# Editing a minibinder against a DUF4442 domain-containing protein

Our target was a DUF4442 domain-containing protein from Actinomycetes.

Target sequence: MGSQVLGLWERLRGVPGGELVFSWGFAWKAPYFRSVRPRFVQVSPNFAALRLPKRRAVLNHIGTVHAIAVCNGLEAAMGALAEATVPAGKRWLPKGMEVSYLAKSTTDLTCSAETDPDTWTAGPDVPVRVKATRDDGTVVVEGVIHLWVTDKKPSADGLGSDNMSEDGSASKK

Starting binder: EKIKEIKVFADGKVFTFDLKDAEFYQEEDTYIIVFFKNGDTLIVRFDSSGNVYVYYNSPKIPFSYPGVKVEIIYED

A model of the two together, with the target as the first chain:
Amino acid sequence: MGSQVLGLWERLRGVPGGELVFSWGFAWKAPYFRSVRPRFVQVSPNFAALRLPKRRAVLNHIGTVHAIAVCNGLEAAMGALAEATVPAGKRWLPKGMEVSYLAKSTTDLTCSAETDPDTWTAGPDVPVRVKATRDDGTVVVEGVIHLWVTDKKPSADGLGSDNMSEDGSASKK
Amino acid sequence: EKIKEIKVFADGKVFTFDLKDAEFYQEEDTYIIVFFKNGDTLIVRFDSSGNVYVYYNSPKIPFSYPGVKVEIIYED
């Protein structure tokens, strides 16, 4: 269910080092995000935030955080938000991203994601507002990630499909 | 204008956070995040309907309160 990520966050944020454990587990489940080493600050319905550390591996040629690395952090924040927010019986996929690069990424960054709760029920387009800010509060990247939210297909027998393909109409006992 | 303290009124209690204990904070149009020197974080978020959510992430006493009242006191 979508709220299991939220439940895990709630259990871990009260434990020493729990935010790091959550962040490691998120990156393990979604390995692409390991490249920016996100450290989650908050995971909740309709709001998530993480720290994206400024590290040599993610810098551009002038020593600021590469814009694409920032966008990776924005997608990580969006992914955590979506897993914490998606209604039961629904699924989500990212559909597109629109961003503007507004300032140099000269410090560690806070990547945040926000949604309006009504959009999750109205669907299928759920716009996720995202931004990355420097320690001084300056917005360096801002934009929208569009999610496509649809109903999950119900299982026909509640246990998944046990469709024996040899059970064609000609198979009689 | 700098934030001096944040008071959270929840569950019949008042939680007071002194921003001198912050390493830094970020004040945005829909949220405030305070990064305390001890590694704790306080988040005050305002949704589009005007609801205020507070999340305090701490190994000692974490809490979360939807639909609470917050008072932000600025330095003069």

Every structure here, and every gain, loss or tie in binding, was computed rather than measured.

## Round 1

We began with F24E, E28D, P59S and F63W. On the target, the old residues touched R51 and D135, K131, P16, and R13, respectively. For this binder, predicted association was strongly disfavored relative to the starting design, our baseline.

E24 formed a salt bridge with target R51 but sat beside the negative D135, while the other edited positions kept their partners. Repulsion plausibly contributed, though no edit was isolated.

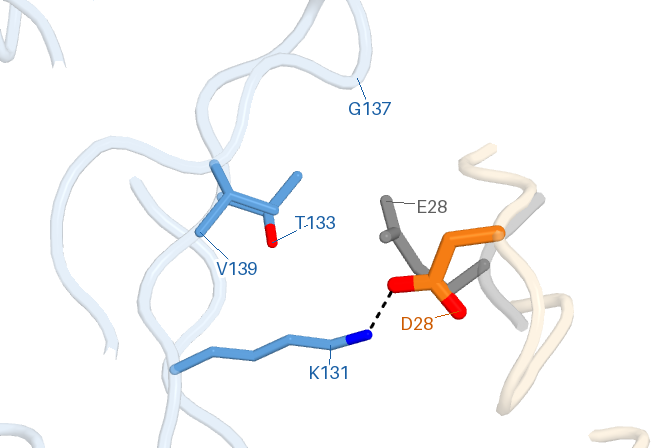
E28D near target K131 and T133, with the old side chain gray, the new one orange and target residues blue. Here and below, any dashes link polar atoms that lie close in one sampled model; the text counts only contacts that most of the models share.

## Round 2

Next came Q26I and P62I. Q26 had hydrogen-bonded to target T110 and the R134 backbone, and P62 had rested on target G14. Once edited, the binder was predicted to bind about as before, so the baseline stayed.

I26 packed against target T110 and T133, and I62 against R13 and G14. New packing may have offset the lost hydrogen bonds.

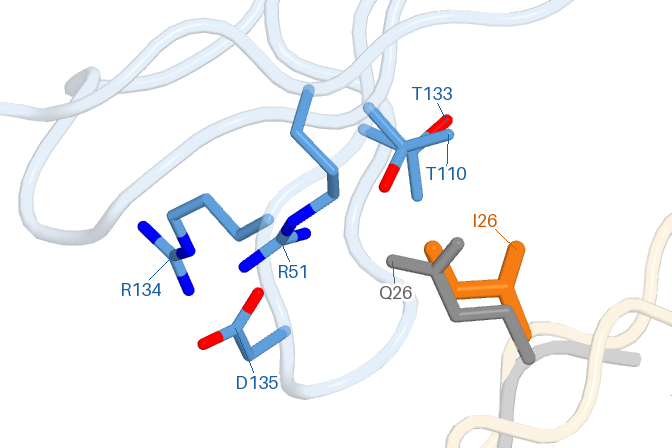
Q26I beside target T110, T133 and R134.

## Round 3

F24N, T30K, Y31L and N57Q spanned the interface. The old residues met the target at R51 and D135; E114; F47, S112 and K131; and R13, V41 and Q42, respectively. Taking on these edits meant a large predicted loss of binding.

No reliable bound arrangement emerged, so we could only suspect the removal of aromatic rings and hydrogen-bonding partners.

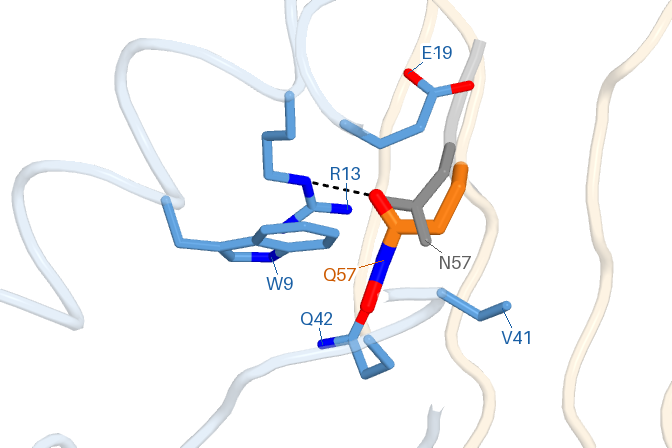
N57Q near target R13, V41 and Q42.

## Round 4

Then came Q26F, D29E, F35L and R45L. The original side chains engaged target T110 and R134, K131, V41 and R51, and F47, respectively. Under this variant, the modelled interaction was heavily disfavored.

The binder could not be placed with confidence, leaving the cause open.

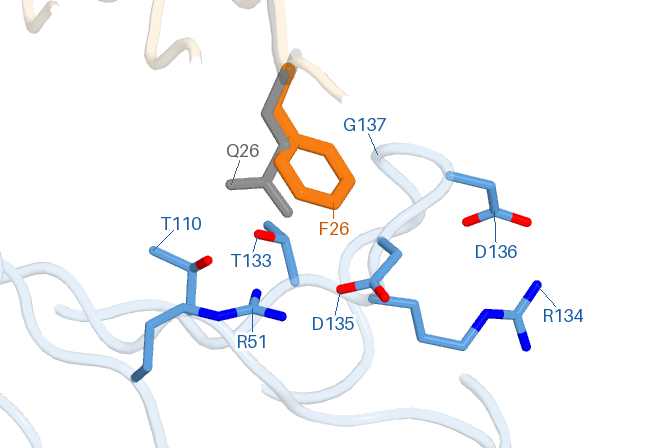
Q26F, laid onto the earlier design's pose, near target T110 and R134.

## Round 5

This round combined F24E, E28K, N57S and S64Y. F24 had lain against target R51 and D135, E28 had paired with target K131, and N57 and S64 had hydrogen-bonded to target R13. With these edits present, the binder's hold was expected to loosen greatly.

The pose was uncertain, but putting like charges near target D135 and K131 was a plausible cost.

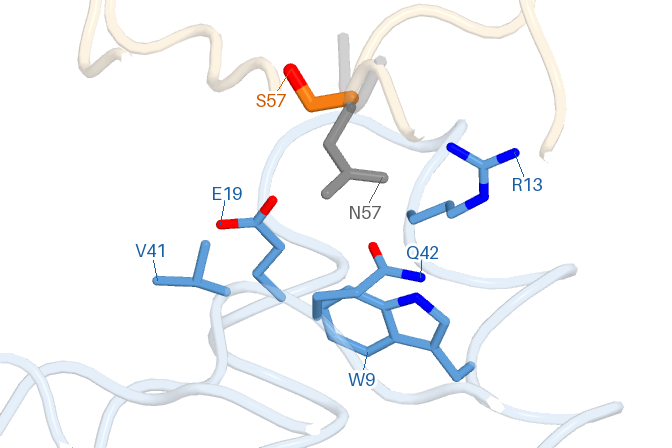
N57S, superimposed on the earlier pose, near target R13 and Q42.

## Round 6

D29Y, Y31F, P62Y and S64Y all ended in aromatic residues. Their predecessors touched target K131; F47, S112 and K131; G14; and R13, respectively. For this binder, computed association fell far below the baseline's.

Y29 and Y64 found no lasting partner. F31 still packed but lacked the hydroxyl that had bonded to target S112. Y62 leaned on target R13, which lost its bond to the binder's F63 backbone. The rings apparently did not repay the lost polar contacts.

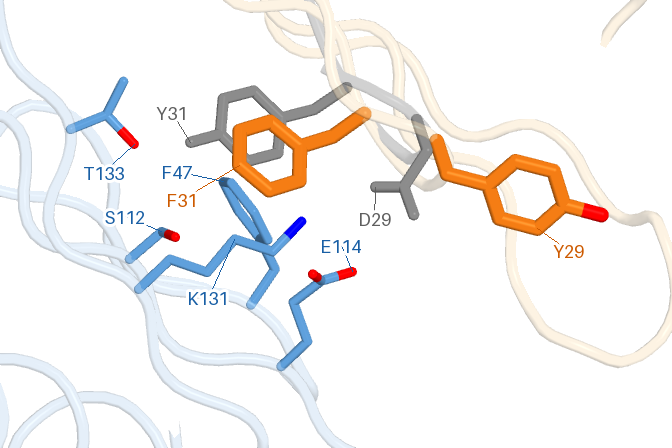
Y31F and D29Y near target F47, S112 and K131.

## Round 7

F24R and Q26K placed positive charges where F24 had met target R51 and D135, and Q26 target T110 and R134. Once these were in, the binder was predicted to bind far more loosely.

There was no trustworthy pose to inspect. Repulsion from target R51 may have outweighed any attraction to D135.

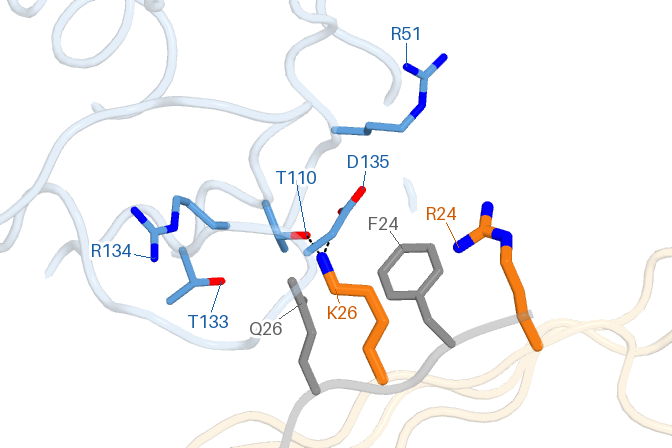
Q26K and F24R near target R51, R134 and D135.

## Round 8

Here we had F24Y, F35Y, S48R and F63Y. F24 and F35 had packed against target R51, S48 had hydrogen-bonded to target D116, and F63's backbone to target R13. Taking these on brought a predicted loss of binding.

Y24 and Y35 hydrogen-bonded to target R51 and T110, respectively, and R48 paired with target D116. However, packing on target V41 and P16 diminished and the backbone bond to R13 disappeared, which perhaps mattered more.

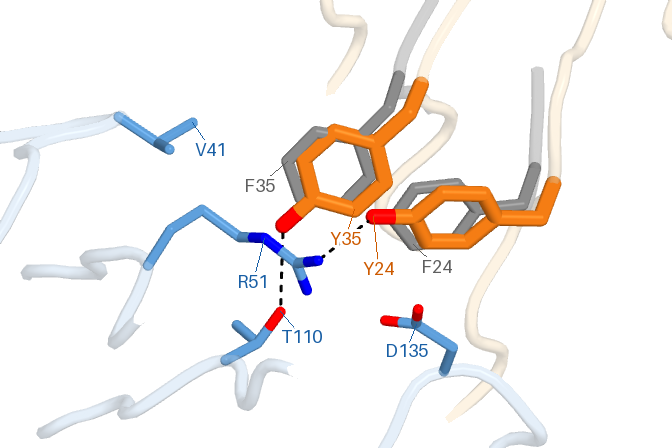
F35Y and F24Y near target V41, R51, T110 and D135.

## Round 9

Y25L and P62L replaced residues that grazed target D135 and rested on target G14, respectively. Under this variant, the computed interaction was disfavored.

L25 remained peripheral. L62 shifted onto target R13, which lost its packing with binder N57 and its hydrogen bond with binder S64. Disturbing that arginine was a possible cause.

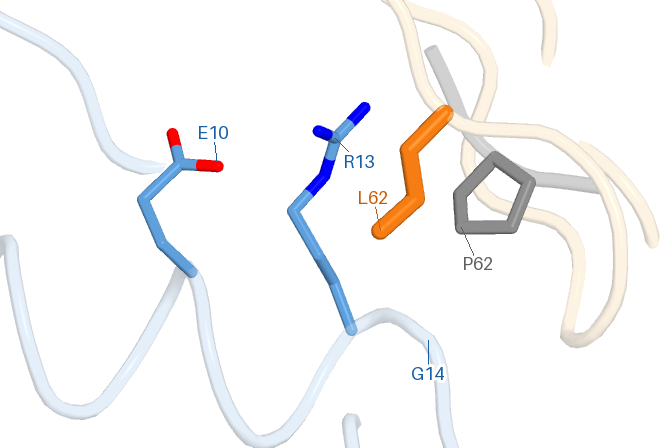
P62L beside target R13 and G14.

## Round 10

Still working from the starting design, we came to Q26E, E28D, Y55E and S64F. The old residues contacted target T110 and R134, K131, Q42 and S44, and R13, respectively. With these edits present, the predicted hold loosened sharply.

No dependable pose resulted. An acid near target D135 and the loss of the binder's Y55 ring were both suspects.

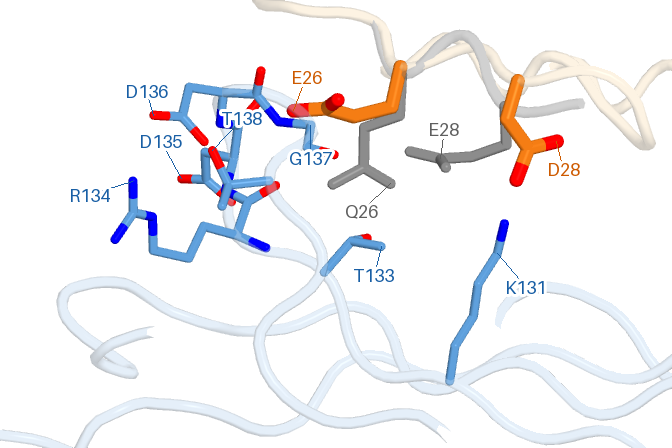
Q26E and E28D, laid onto the earlier pose, near target K131 and D135.

## Round 11

Q26L and E28D changed the residues that hydrogen-bonded to target T110 and R134 and paired with target K131. For the binder carrying both, predicted association was favored over the baseline, and it became the new baseline.

L26 packed against target T110, T133 and D135, while D28 kept the salt bridge. Leucine plausibly suited the threonines' methyl groups. Isoleucine had packed similarly without a gain, so shape or the accompanying edits probably mattered.

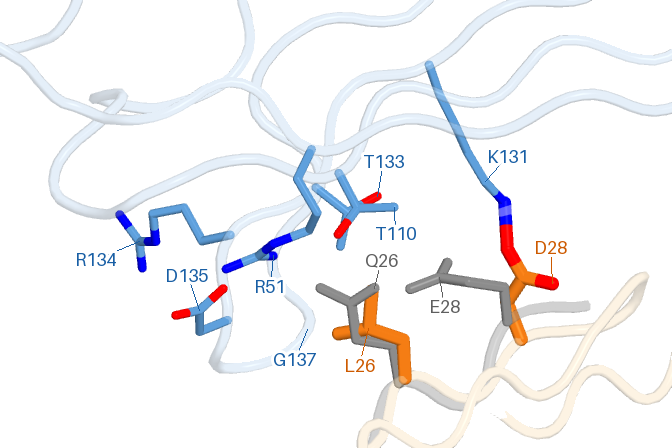
Q26L and E28D near target T110, K131, T133 and D135.

## Round 12

Next were I43V, R45H, S49R and P66A. I43 had touched target Q42 and F47, and R45 target F47; S49 and P66 had no stable contacts. Once edited, the binder was predicted to bind more tightly, and all four edits were carried forward.

V43 and H45 preserved the packing, and A66 remained unengaged. R49 reached target P117 and formed a salt bridge with D118. That added foothold was an appealing explanation, though never tested alone.

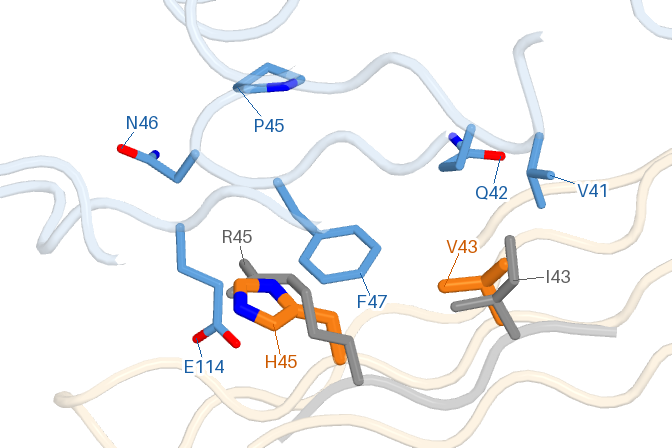
I43V and R45H near target Q42, F47 and E114.

## Round 13

E23K and F24M altered neighbors: E23 had no steady partner, while F24 lay against target D135. Taking them on left predicted binding essentially unchanged, and the baseline stood.

K23 stayed unengaged and M24 kept the contact, suggesting that a flexible nonpolar chain could stand in for the ring.

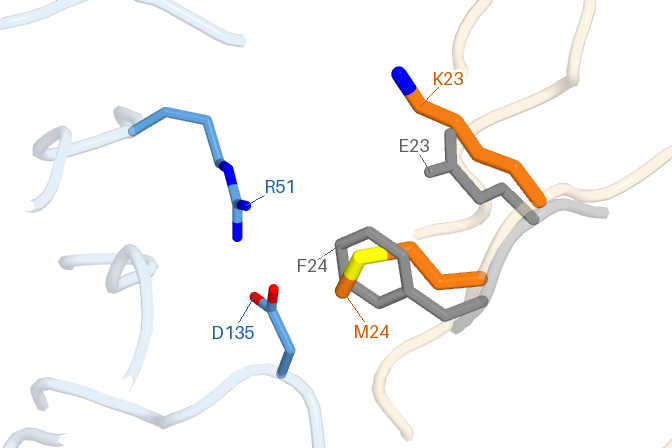
F24M and E23K near target R51 and D135.

## Round 14

E23K and F24M returned, joined by D29P and Y56F. In the baseline, E23 and D29 lacked steady contacts, F24 met target D135, and Y56's backbone bonded to target R13. Under this variant, the modelled interaction was favored, making it our baseline.

M24 and F56 kept those contacts, and P29 only brushed target K131. The previous round pointed toward D29P, Y56F or the combination, but the contacts did not explain the gain. Proline may have stiffened its loop.

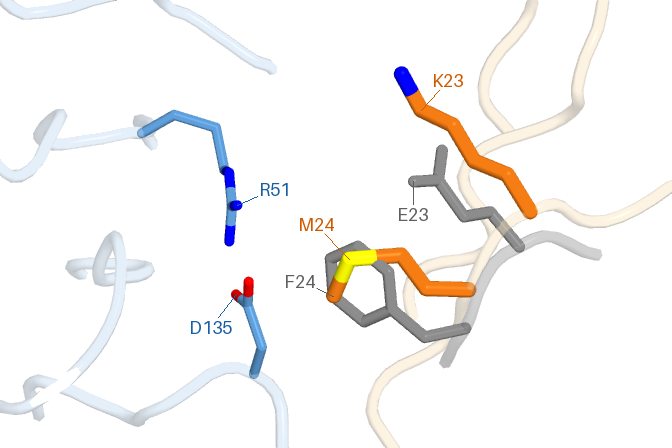
F24M and E23K beside target R51 and D135.

## Round 15

Then came F35D, Y55N, S58Y and S64E. F35 had packed against target V41 and R51, and Y55 against target Q42 and S44; the serines only skimmed the region around target R13. With these edits present, the hold was predicted to loosen greatly.

D35 paired with target R51 and N55 hydrogen-bonded to target Q42, while Y58 and E64 offered little. Packing was lost at target V41, S44, F47 and P16, and polar contacts seemingly could not compensate.

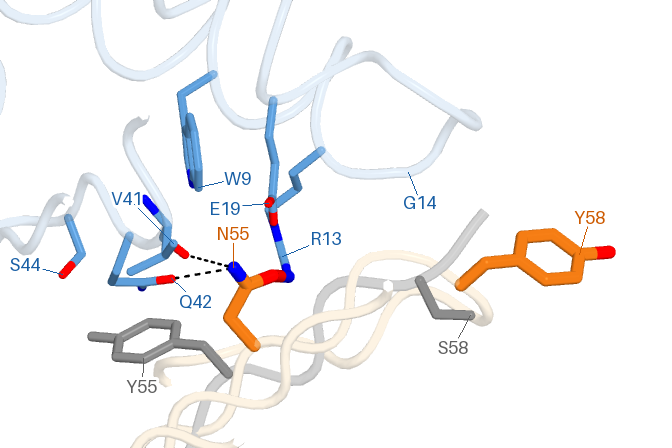
S58Y and Y55N near target R13, G14, Q42 and S44.

## Round 16

This round brought E1M, L19M, M24H and H45R. E1 and L19 had no stable target contact, M24 met target D135, and H45 packed against target F47 and by now hydrogen-bonded to E114. For this binder, predicted association was disfavored relative to the baseline.

H24 kept its contact. R45 stayed on target F47 but traded E114 for backbone bonds to N46 and T115. That trade, or the more polar residue at binder position 24, may have hurt.

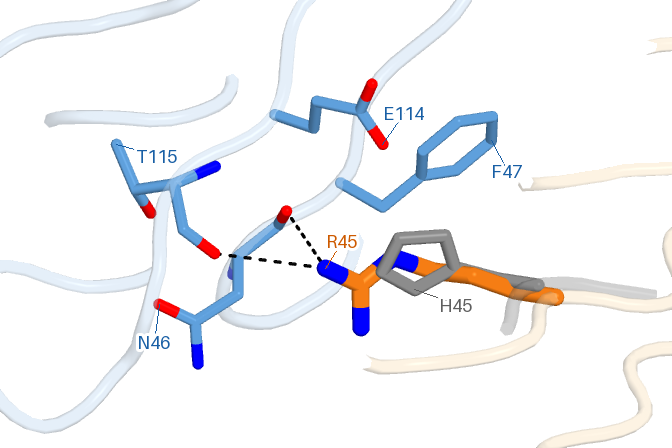
H45R near target N46, F47, E114 and T115.

## What the predictions favored

The best design came from round 14 and was predicted to bind far better than the start. It carried E23K, F24M, Q26L, E28D, D29P, I43V, R45H, S49R, Y56F and P66A.

Final binder: EKIKEIKVFADGKVFTFDLKDAKMYLEDPTYIIVFFKNGDTLVVHFDSRGNVYVYFNSPKIPFSYAGVKVEIIYED

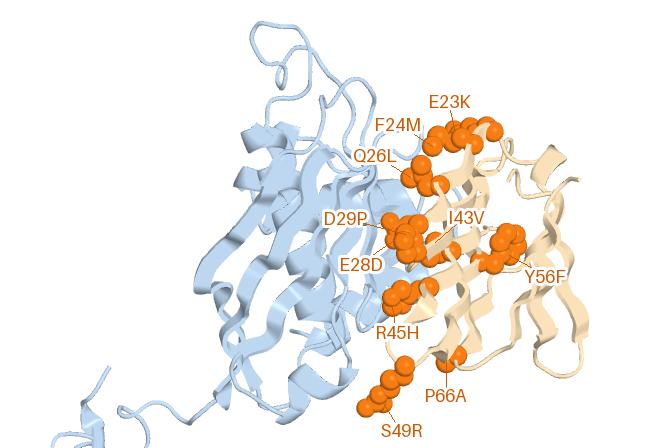
The final complex, with the target pale blue, the binder pale orange and changed side chains as orange spheres.

So what did this target want? The predictions favored nonpolar packing from the binder's strands: phenylalanine or methionine at 24 and leucine at 26 near target D135, a branched aliphatic residue at 43 against target F47, and aromatics at 31, 35 and 55 against target F47, V41 and Q42.

Around that core, they favored an acid at binder position 28 for target K131, arginine at 49 for D118, and hydrogen-bonding side chains at 30, 45 and 48 for E114 and D116. Target R13 was held by the binder's N57 and the backbones of 56 and 63, with P62 alongside.

Designs fared worse in the predictions when they put charges at binder positions 24 or 26, removed the rings at 31, 35 or 55, or placed an aromatic at 64. Since edits always came in groups, each single-position preference remained an inference.